# An antibody Fv against the headpiece domain of human villin-like protein

A tryptophan stands out on the helical surface of the headpiece (HP) domain of human villin-like protein. In the starting complex with an antibody Fv, side chains from both the heavy and light chains meet at its indole ring. The structures and binding effects described here all come from computation, and none has been measured.

Target sequence: ATINGGLRREQLMHQAVEDLPEGVDPARREFYLSDSDFQDIFGKSKEEFYSMATWRQRQEKKQLGFF

Starting Fv: VH: EVQLVESGGGLVQPGGSLRLSCAASGFTFSIFIMNWVRQAPGKGLEWVGEIEGYKGEDTTHYAESVKGRFTISRDDSKNSLYLQMNSLKTEDTAVYYCARDFQNNPGLSLAESGLGPWGQGTTVTVSS VL: DIVMTQTPLSLSVTPGQPASISCKSSQSLLDDNGLNFLNWVLQKPGQSPQRLIYEASNRASGVPDRFSGSGSGTDFTLKISRVEAEDVGVYYCMQEWDLPTFGQGTKLEIK

In silico complex, binder last:
């Protein structure tokens, strides 16, 4: 199966940059969520989220612990 | 290939109105943020506003200099972006560019960001 | 609004020599992930603007490697290691931390 481009939310949310899994780009840590976890946490799909203005994306990430 | 073509510029008197269009092709228009940026003669770039377009809500934001006078809209069925300009002033004289926000690759790879590509521009002259 | 201040506003460079352009923002553009919401745009004479650098230091597709961006927070720099005739134009920094704003532009000329 392929859930699996995704990391678990616990590996990404509320983590200091140095505590992120190896290979994760800290600037886009939320990208590494599975599609289902992304929908659950952000309330929208990745496609929808990345269609938002950059400053709005930043605000939601900060609010949700993706900094 | 991604293309953006502005049209609708022209000469208009102060207090008048004008509607600009931007025809898009070569990408899935409906999921991208679109921007208007202007450049007065001999001057620098000035961001005018943006429109988001997903889930059927077209959230817009504007620079203070145009707020209340300009309205951005889009028609996804026609791959078109619009700028309605009302109560025009001489300081609105500029070349108007539409630009796509490049940051839109949510399922494939890490995306680039920033504005581009840009259209060729359409000229608006506000003069008595 | 975030104010972007570029220096110098005009720069004349001998071909083959380096060039450096500064951009300062009125507030930090750095998030807690280390991402800077700062872009550089080039407008060549008679042409539409084009992307040059995004996220302070990443070159956009097709941009020659003689262009580099650096800096963080409030202070950013665009460097051209060896200026060529095709590099003439006006360079703008632009922030995307909030509603986008541009610097005043830096005109690069060949002397």
């Amino acid at each position: 199966a392929t859930i699996n481009g995704g990391l678990r939310r616990e590996q990404l949310m509320h983590q200091a940059v140095e505590d992120l899994p190896e290979g994760v780009d800290p600037a886009r840590r939320e990208f590494y969520l599975s599609d289902s976890d992304f929908q659950d946490i952000f309330g929208k799909s990745k496609e929808e989220f990345y269609s938002m203005a950059t400053w709005r994306q930043r605000q939601e990430k900060k609010q949700l612990g993706f900094f | 290939e991604v293309q953006l073509v502005e049209s609708g510029g022209g000469l208009v008197q102060p207090g008048g109105s004008l509607r600009l269009s931007c025809a898009a092709s070569g990408f899935t228009f409906s999921i991208f943020i679109m921007n208007w940026v202007r450049q007065a003669p001999g001057k620098g770039l000035e961001w005018v506003g943006e429109i988001e377009g997903y889930k059927g809500e077209d959230t817009t934001h504007y620079a203070e200099s145009v707020k209340g006078r300009f309205t951005i809209s889009r028609d996804d069925s026609k791959n078109s972006l619009y700028l309605q300009m009302n109560s025009l002033k001489t300081e609105d004289t500029a070349v108007y560019y539409c630009a796509r926000d490049f940051q839109n690759n949510p399922g494939l790879s890490l995306a680039e960001s920033g504005l581009g590509p840009w259209g060729q521009g359409t000229t608006v002259t506000v003069s008595s | 609004d975030i104010v972007m201040t570029q220096t110098p506003l005009s720069l004349s460079v001998t071909p083959g020599q380096p060039a450096s352009i500064s951009c300062k923002s009125s507030q930090s553009l750095l998030d807690d992930n280390g991402l800077n919401f700062l872009n550089w745009v080039l407008q060549k004479p008679g042409q539409s603007p084009q992307r040059l650098i995004y996220e302070a230091s990443n070159r956009a597709s097709g941009v020659p490697d003689r262009f580099s961006g650096s800096g963080s927070g409030t202070d950013f720099t665009l460097k051209i290691s060896r200026v060529e005739a095709e590099d003439v134009g006006v360079y703008y920094c632009m922030q995307e931390w909030d509603l986008p704003t541009f610097g005043q532009g830096t005109k690069l000329e060949i002397k």

Numbering runs sequentially along each chain and follows no antibody scheme. Binder residues are marked heavy or light, and unmarked residues belong to the target.

The tryptophan, Trp55, hydrogen-bonds to heavy Glu50 and lies against heavy His61 and light Leu99. The heavy loops cover much of the stretch from Glu47 to Arg56, while the light loops reach Arg58, the segment from Pro26 to Arg29, and the terminal Phe66 and Phe67. Each trial is made from, and compared with, the best design so far, called the parent.

## Trial 1: heavy A111D

Heavy Ala111, in CDR-H3, only grazes Arg28. With aspartate in its place the design comes out behind in the prediction, and alanine stays. The variant has no reliable pose, so contacts cannot explain the result. A nearby arginine is evidently no guarantee that an added acid will help.

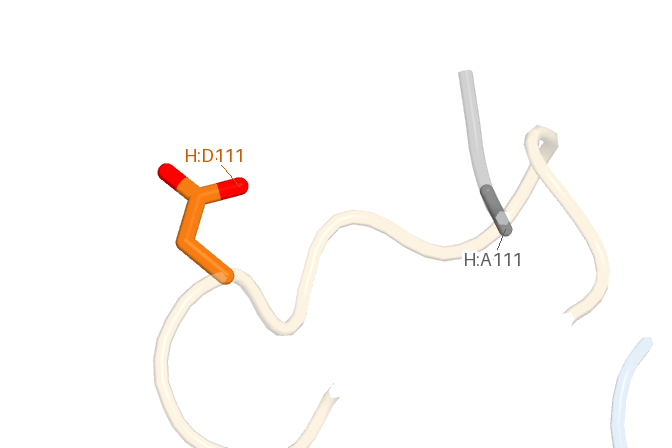
Heavy A111D, with the parent overlaid on the new pose, the old side chain gray and the new one orange; target residues, blue in other close-ups, are too distant to be drawn. Here and below, any dashes link polar atoms that lie close in one sampled model; a bond that most other predictions lack is treated as absent in the text.

## Trial 2: heavy D101Q

Heavy Asp101, a CDR-H3 residue with no persistent target contact, becomes glutamine. The modelled interface improves, and this variant becomes the parent. The glutamine brushes Ala53 and Thr54, while light Asn33 loses a hydrogen bond to the Phe67 backbone. A longer, neutral amide probably sits more easily beside these uncharged residues than a carboxylate, which is costly to strip of water.

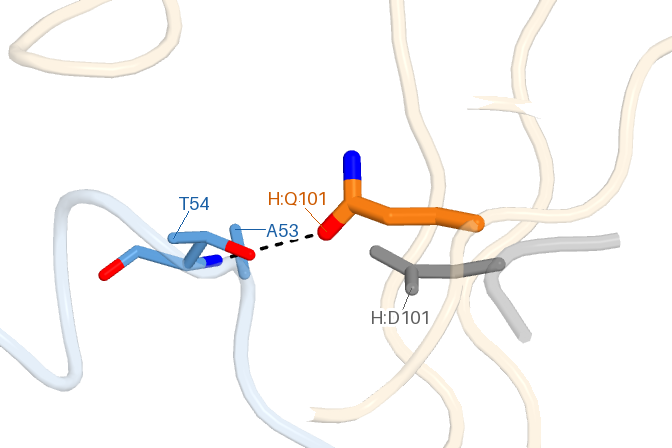
Heavy D101Q beside target Ala53 and Thr54.

## Trial 3: heavy Q103S

Serine replaces heavy Gln103, which hydrogen-bonds from CDR-H3 to the Tyr50 backbone. The mutation is predicted to boost binding and is carried forward. Serine makes no lasting contact itself, but heavy Asn104 gains a hydrogen bond to Gln57, and light Asp32 a salt bridge to Lys62. The shorter side chain may let the loop settle in a way that outweighs the lost bond.

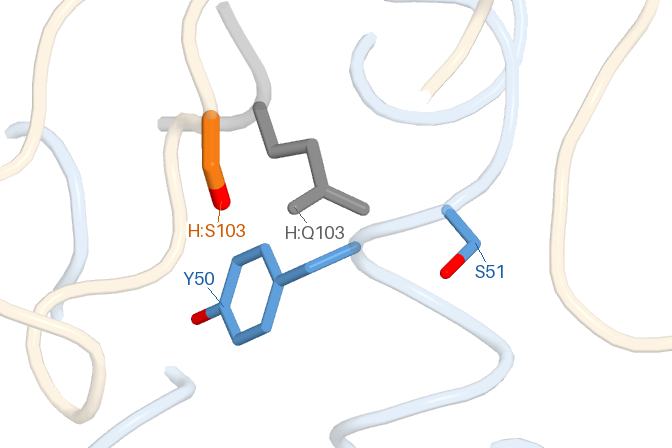
Heavy Q103S with target Tyr50 and Ser51.

## Trial 4: light F37Q

Light Phe37, in CDR-L1, rests against Thr54 and Arg58. On mutation to glutamine, the modelled interface deteriorates sharply, and the parent stands. Glutamine still touches Arg58 and adds a hydrogen bond to it, but the packing on Thr54 disappears, and contacts around Arg28 rearrange. The likely lesson is that a flexible amide cannot replace a broad ring spanning two residues.

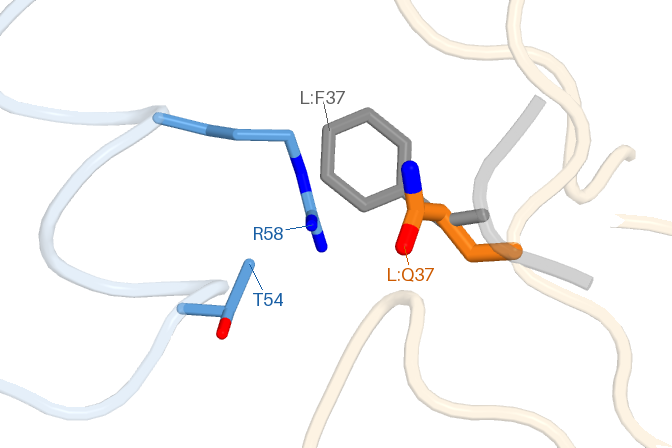
Light F37Q facing target Thr54 and Arg58.

## Trial 5: heavy E52T+E112Y

Heavy Glu52, in CDR-H2, lies against Met52, Ala53 and Arg56, with a hydrogen bond to the Ala53 backbone and a salt bridge to Arg56. Heavy Glu112, in CDR-H3, just reaches Arg28. With threonine and tyrosine in their respective places, the variant is expected to be a much weaker binder and is set aside. It cannot be placed on the target with confidence. Loss of the well-connected heavy Glu52 is a plausible cause, but the two mutations are not tested apart.

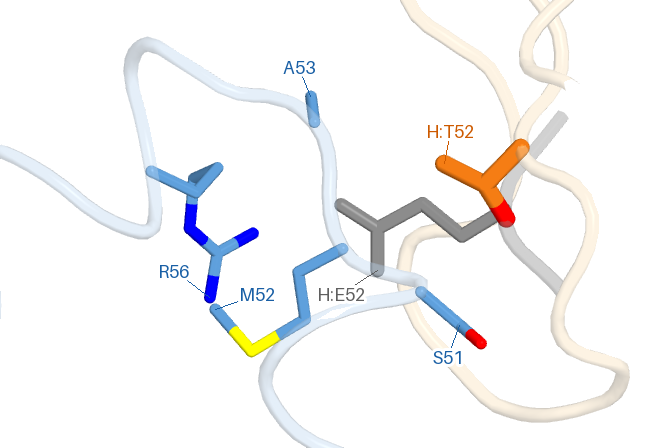
Heavy E52T among target Ser51, Met52, Ala53 and Arg56.

## Trial 6: heavy P106W+A111Q

In CDR-H3, tryptophan replaces heavy Pro106, which nestles against Arg28, Phe31 and Tyr50, and glutamine replaces heavy Ala111, now in contact with Arg28. The pair comes out far behind in the prediction and is dropped. No dependable pose emerges. Both mutations add bulk near Arg28, so crowding is possible, though either or both could be responsible.

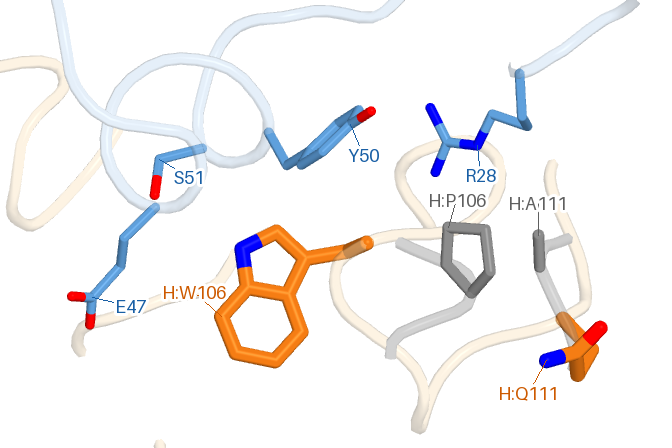
Heavy P106W+A111Q near target Arg28, Glu47, Tyr50 and Ser51, with the parent overlaid on the new pose.

## Trial 7: light E55D

Light Glu55 forms a salt bridge from CDR-L2 to Arg28, and aspartate offers the same charge one methylene shorter. The mutation is predicted to diminish binding greatly, so glutamate remains. The new pose is too uncertain for contacts to be read, but the result suggests that this salt bridge depends on reach as well as charge.

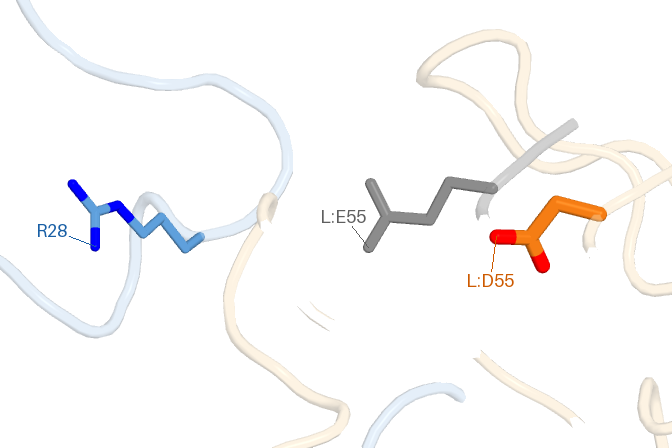
Light E55D and target Arg28.

## Trial 8: heavy I33A + light F37Y

Heavy Ile33, in CDR-H1 against Ser51 and Met52, shrinks to alanine, while light Phe37, on Thr54 and Arg58, becomes tyrosine. This design comes out ahead in the prediction, and both mutations enter the parent.

Heavy Ala33 touches Met52 and Ala53 and forms a main-chain hydrogen bond with Ser51. Heavy Ile31 and heavy Phe32 gain packing on Ser51, although the former loses its backbone bond there and heavy Glu52 loses its salt bridge. Light Tyr37 keeps the ring's two partners. A smaller side chain may let CDR-H1 lie closer to the target, but the gain cannot be assigned to either mutation alone.

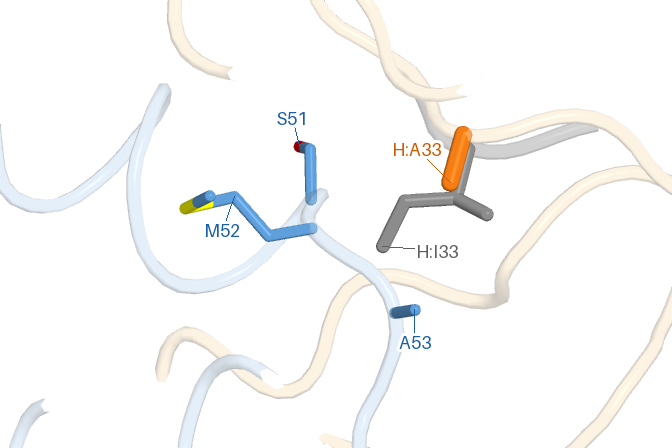
Heavy I33A beside target Ser51, Met52 and Ala53, with the parent overlaid on the new pose.

## Trial 9: heavy N105Y

Heavy Asn105, touching Tyr50 from CDR-H3, becomes tyrosine. Predicted binding is about the same, and the parent is kept. The ring reaches Phe31, Lys46 and Glu47 as well as Tyr50, but heavy Asn104 loses its hydrogen bonds to Tyr50 and Gln57. The wider packing may be offset by this disturbance next door.

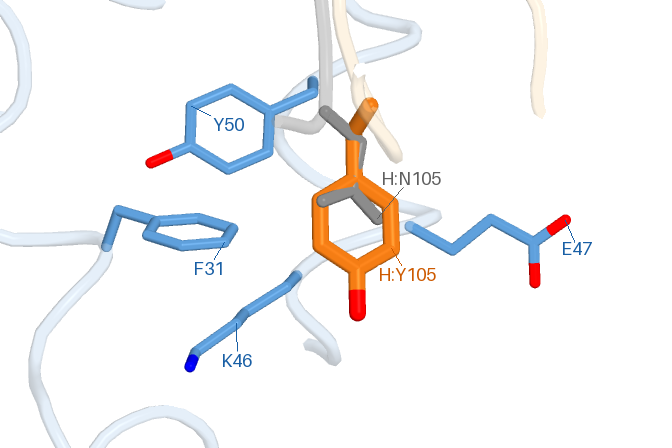
Heavy N105Y with target Phe31, Lys46, Glu47 and Tyr50.

## Trial 10: heavy I31N + light D32E

Asparagine replaces heavy Ile31, which contacts Glu47, Glu48 and Ser51 from CDR-H1, and glutamate replaces light Asp32, which meets Phe67 from CDR-L1. The prediction hardly moves, and neither mutation is retained. Light Glu32 adds a salt bridge to Lys62, and heavy Glu52 regains its bridge to Arg56. However, heavy Asn31 touches only Glu47, and heavy Ala33 loses its bond with Ser51. Gains and losses appear to balance.

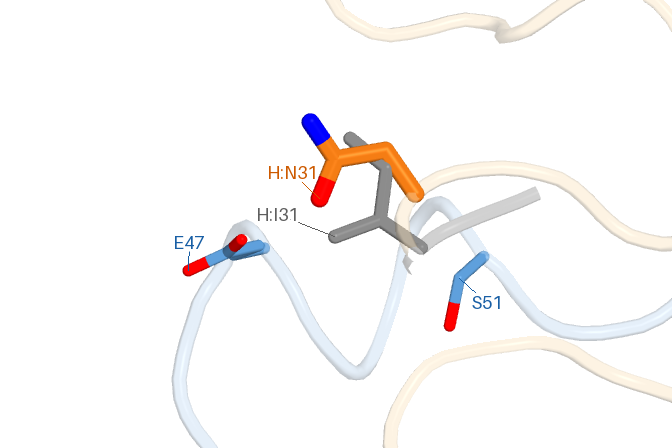
Heavy I31N near target Glu47 and Ser51, with the parent overlaid on the new pose.

## Trial 11: heavy S113Q + light D98V

Heavy Ser113, in CDR-H3 with no regular target partner, becomes glutamine, and light Asp98, skimming Trp55 from CDR-L3, becomes valine. The variant is predicted to bind much like the parent, which stays. Glutamine also finds no partner, and valine only brushes Trp55 and Arg58. Both positions seem peripheral, although some CDR-H3 contacts are lost elsewhere.

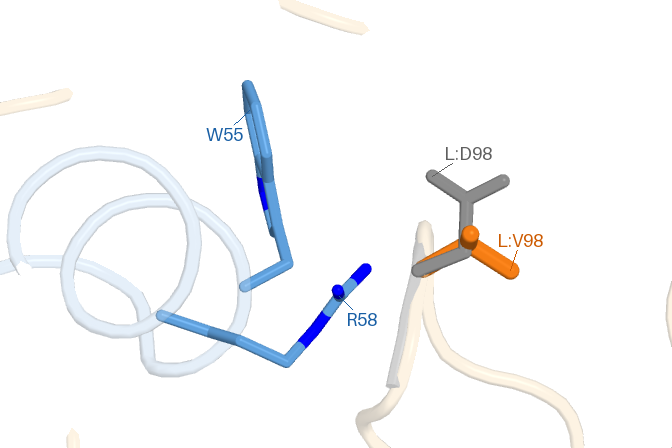
Light D98V beside target Trp55 and Arg58.

## Trial 12: light L35M

Light Leu35, in CDR-L1, leans on Ala27. Mutation to methionine leaves the modelled interface about as good as before and is not adopted. Methionine makes the same contact, and heavy Leu110 picks up one with Arg28. Either nonpolar side chain seems sufficient to cover the small alanine.

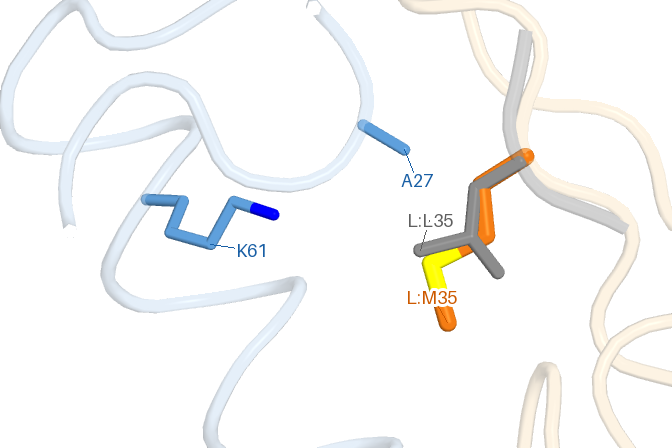
Light L35M with target Ala27 and Lys61.

## Trial 13: light D32V

Light Asp32, against Phe67, now becomes valine. The two designs come out level in the prediction, and aspartate stays. Valine keeps the Phe67 contact, while light Asn33 loses its bond to the Pro26 backbone. With aspartate, glutamate and valine all tolerated, charge appears to matter little here.

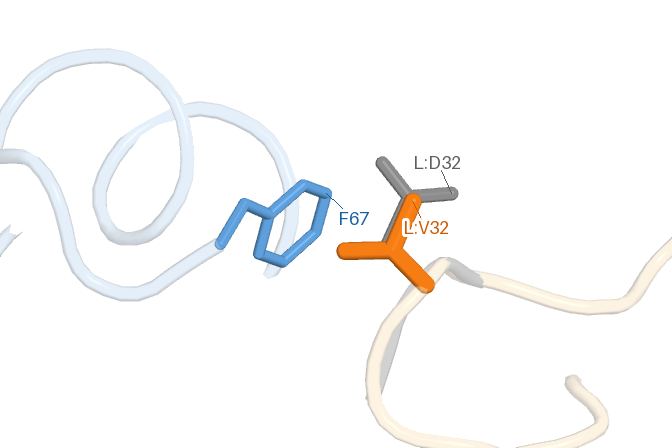
Light D32V against target Phe67.

## Trial 14: heavy N105M+L108G

Within CDR-H3, methionine replaces heavy Asn105, on Tyr50, and glycine replaces heavy Leu108, which has no stable contact with the target. Expected binding is essentially unchanged, and the parent remains. Methionine reaches Phe31, Lys46, Glu47 and Tyr50, glycine stays unengaged, and heavy Asn104 gains a hydrogen bond to Thr54. As with tyrosine, covering more of this patch brings no evident advantage, though the second mutation could mask an effect.

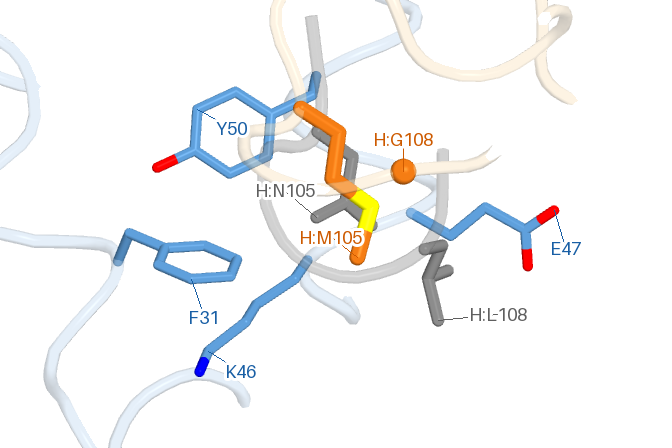
Heavy N105M+L108G with target Phe31, Lys46, Glu47 and Tyr50.

## Trial 15: light N33L

Light Asn33, in CDR-L1, touches Pro26 and hydrogen-bonds to Arg29 and to the backbones of Pro26 and Phe66. Leucine is similar in size but nonpolar. The variant is expected to be a weaker binder and is not kept. Leucine lies against Ala27 and Phe67 with none of those bonds, and several heavy-chain contacts shift. The amide probably matters because it satisfies polar groups that a hydrocarbon cannot.

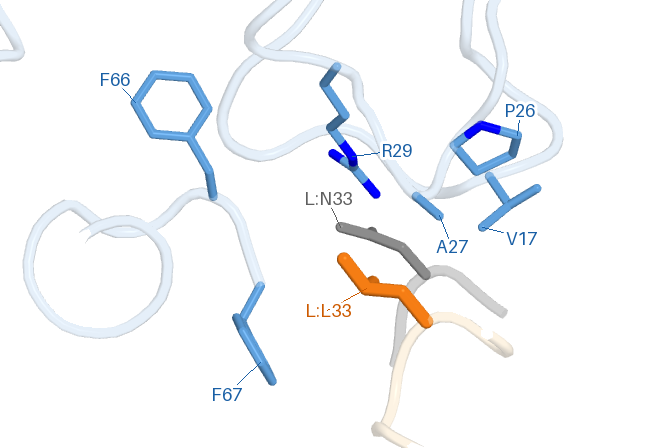
Light N33L among target Val17, Pro26, Ala27, Arg29, Phe66 and Phe67.

## Trial 16: heavy P106L

Heavy Pro106, in contact with Arg28, Phe31 and Tyr50, becomes leucine. The prediction shows no clear difference, so proline is retained. Leucine keeps both aromatic partners and exchanges Arg28 for Lys46, while heavy Leu110 moves against Asp25 and Arg28. The proline ring therefore seems dispensable when another moderately sized nonpolar group fills the space.

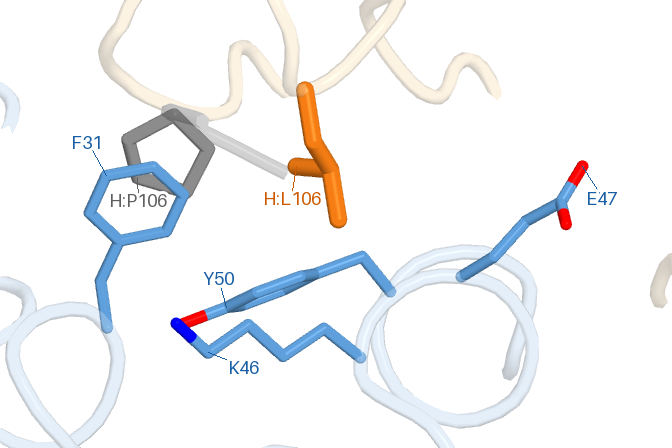
Heavy P106L near target Phe31, Lys46, Glu47 and Tyr50, with the parent overlaid on the new pose.

## Trial 17: heavy A33W

Tryptophan replaces heavy Ala33, which sits on Met52 and Ala53 and shares a main-chain hydrogen bond with Ser51. The modelled interface deteriorates, and alanine stays. Tryptophan preserves these contacts and extends to Trp55 and Arg56. Its neighbours gain some interactions, but heavy Glu50 loses packing on Trp55, heavy Glu52 on Met52, and heavy Ile31 on Glu48. The large ring may win its contacts by displacing residues that were already well placed.

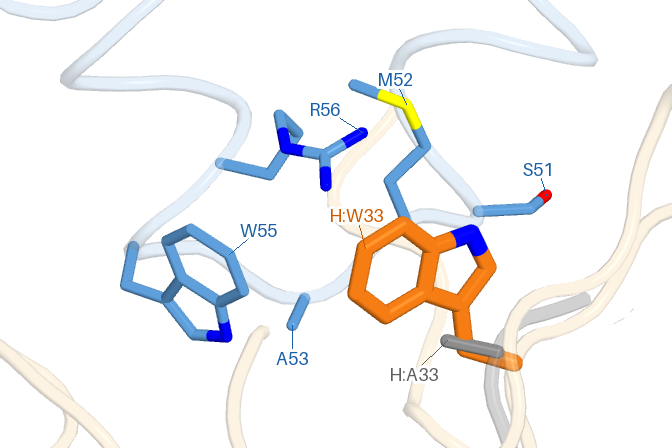
Heavy A33W among target Ser51, Met52, Ala53, Trp55 and Arg56.

## The design with heavy I33A+D101Q+Q103S and light F37Y

The best design of the series is that of trial 8. It comes out far ahead of the starting Fv in the prediction, and its interface is modelled with confidence.

Final Fv: VH: EVQLVESGGGLVQPGGSLRLSCAASGFTFSIFAMNWVRQAPGKGLEWVGEIEGYKGEDTTHYAESVKGRFTISRDDSKNSLYLQMNSLKTEDTAVYYCARQFSNNPGLSLAESGLGPWGQGTTVTVSS VL: DIVMTQTPLSLSVTPGQPASISCKSSQSLLDDNGLNYLNWVLQKPGQSPQRLIYEASNRASGVPDRFSGSGSGTDFTLKISRVEAEDVGVYYCMQEWDLPTFGQGTKLEIK

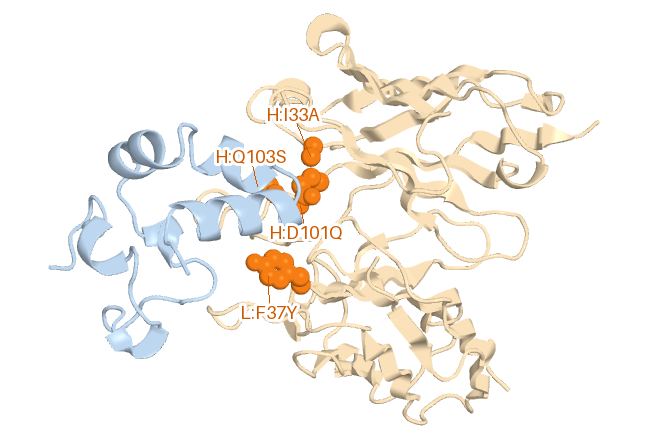
The whole final complex, with the target pale blue, the binder pale orange and the side chains that differ from the start as orange spheres.

## What this target wants from a binder

On the light chain, the predictions favor three specific features: a full-length glutamate at position 55 to reach Arg28, an aromatic ring at 37 across Thr54 and Arg58, and an asparagine at 33 to bond with Arg29 and the nearby backbone.

On the heavy chain, they favor uncharged residues along the stretch from Tyr50 to Thr54: glutamine at 101, serine at 103 and probably a small residue at 33. Proline or leucine at heavy 106 suits Phe31 and Tyr50. Heavy Glu52 appears worth keeping, though it is changed only as part of a pair. Heavy Glu50, heavy His61 and light Leu99 surround Trp55 in the model, but no trial tests them.

The predictions argue against shortening the acid that meets Arg28, trading the light-chain ring for an amide, or replacing the hydrogen-bonding asparagine with a hydrocarbon. They also disfavor aspartate at heavy 111, tryptophan at heavy 33, and added bulk at heavy 106 and 111 together. Light 32, light 35 and heavy 105 accept the substitutions tried without a predicted gain. Across this site, the models favor suitable length, shape and polarity over simply touching more of the target.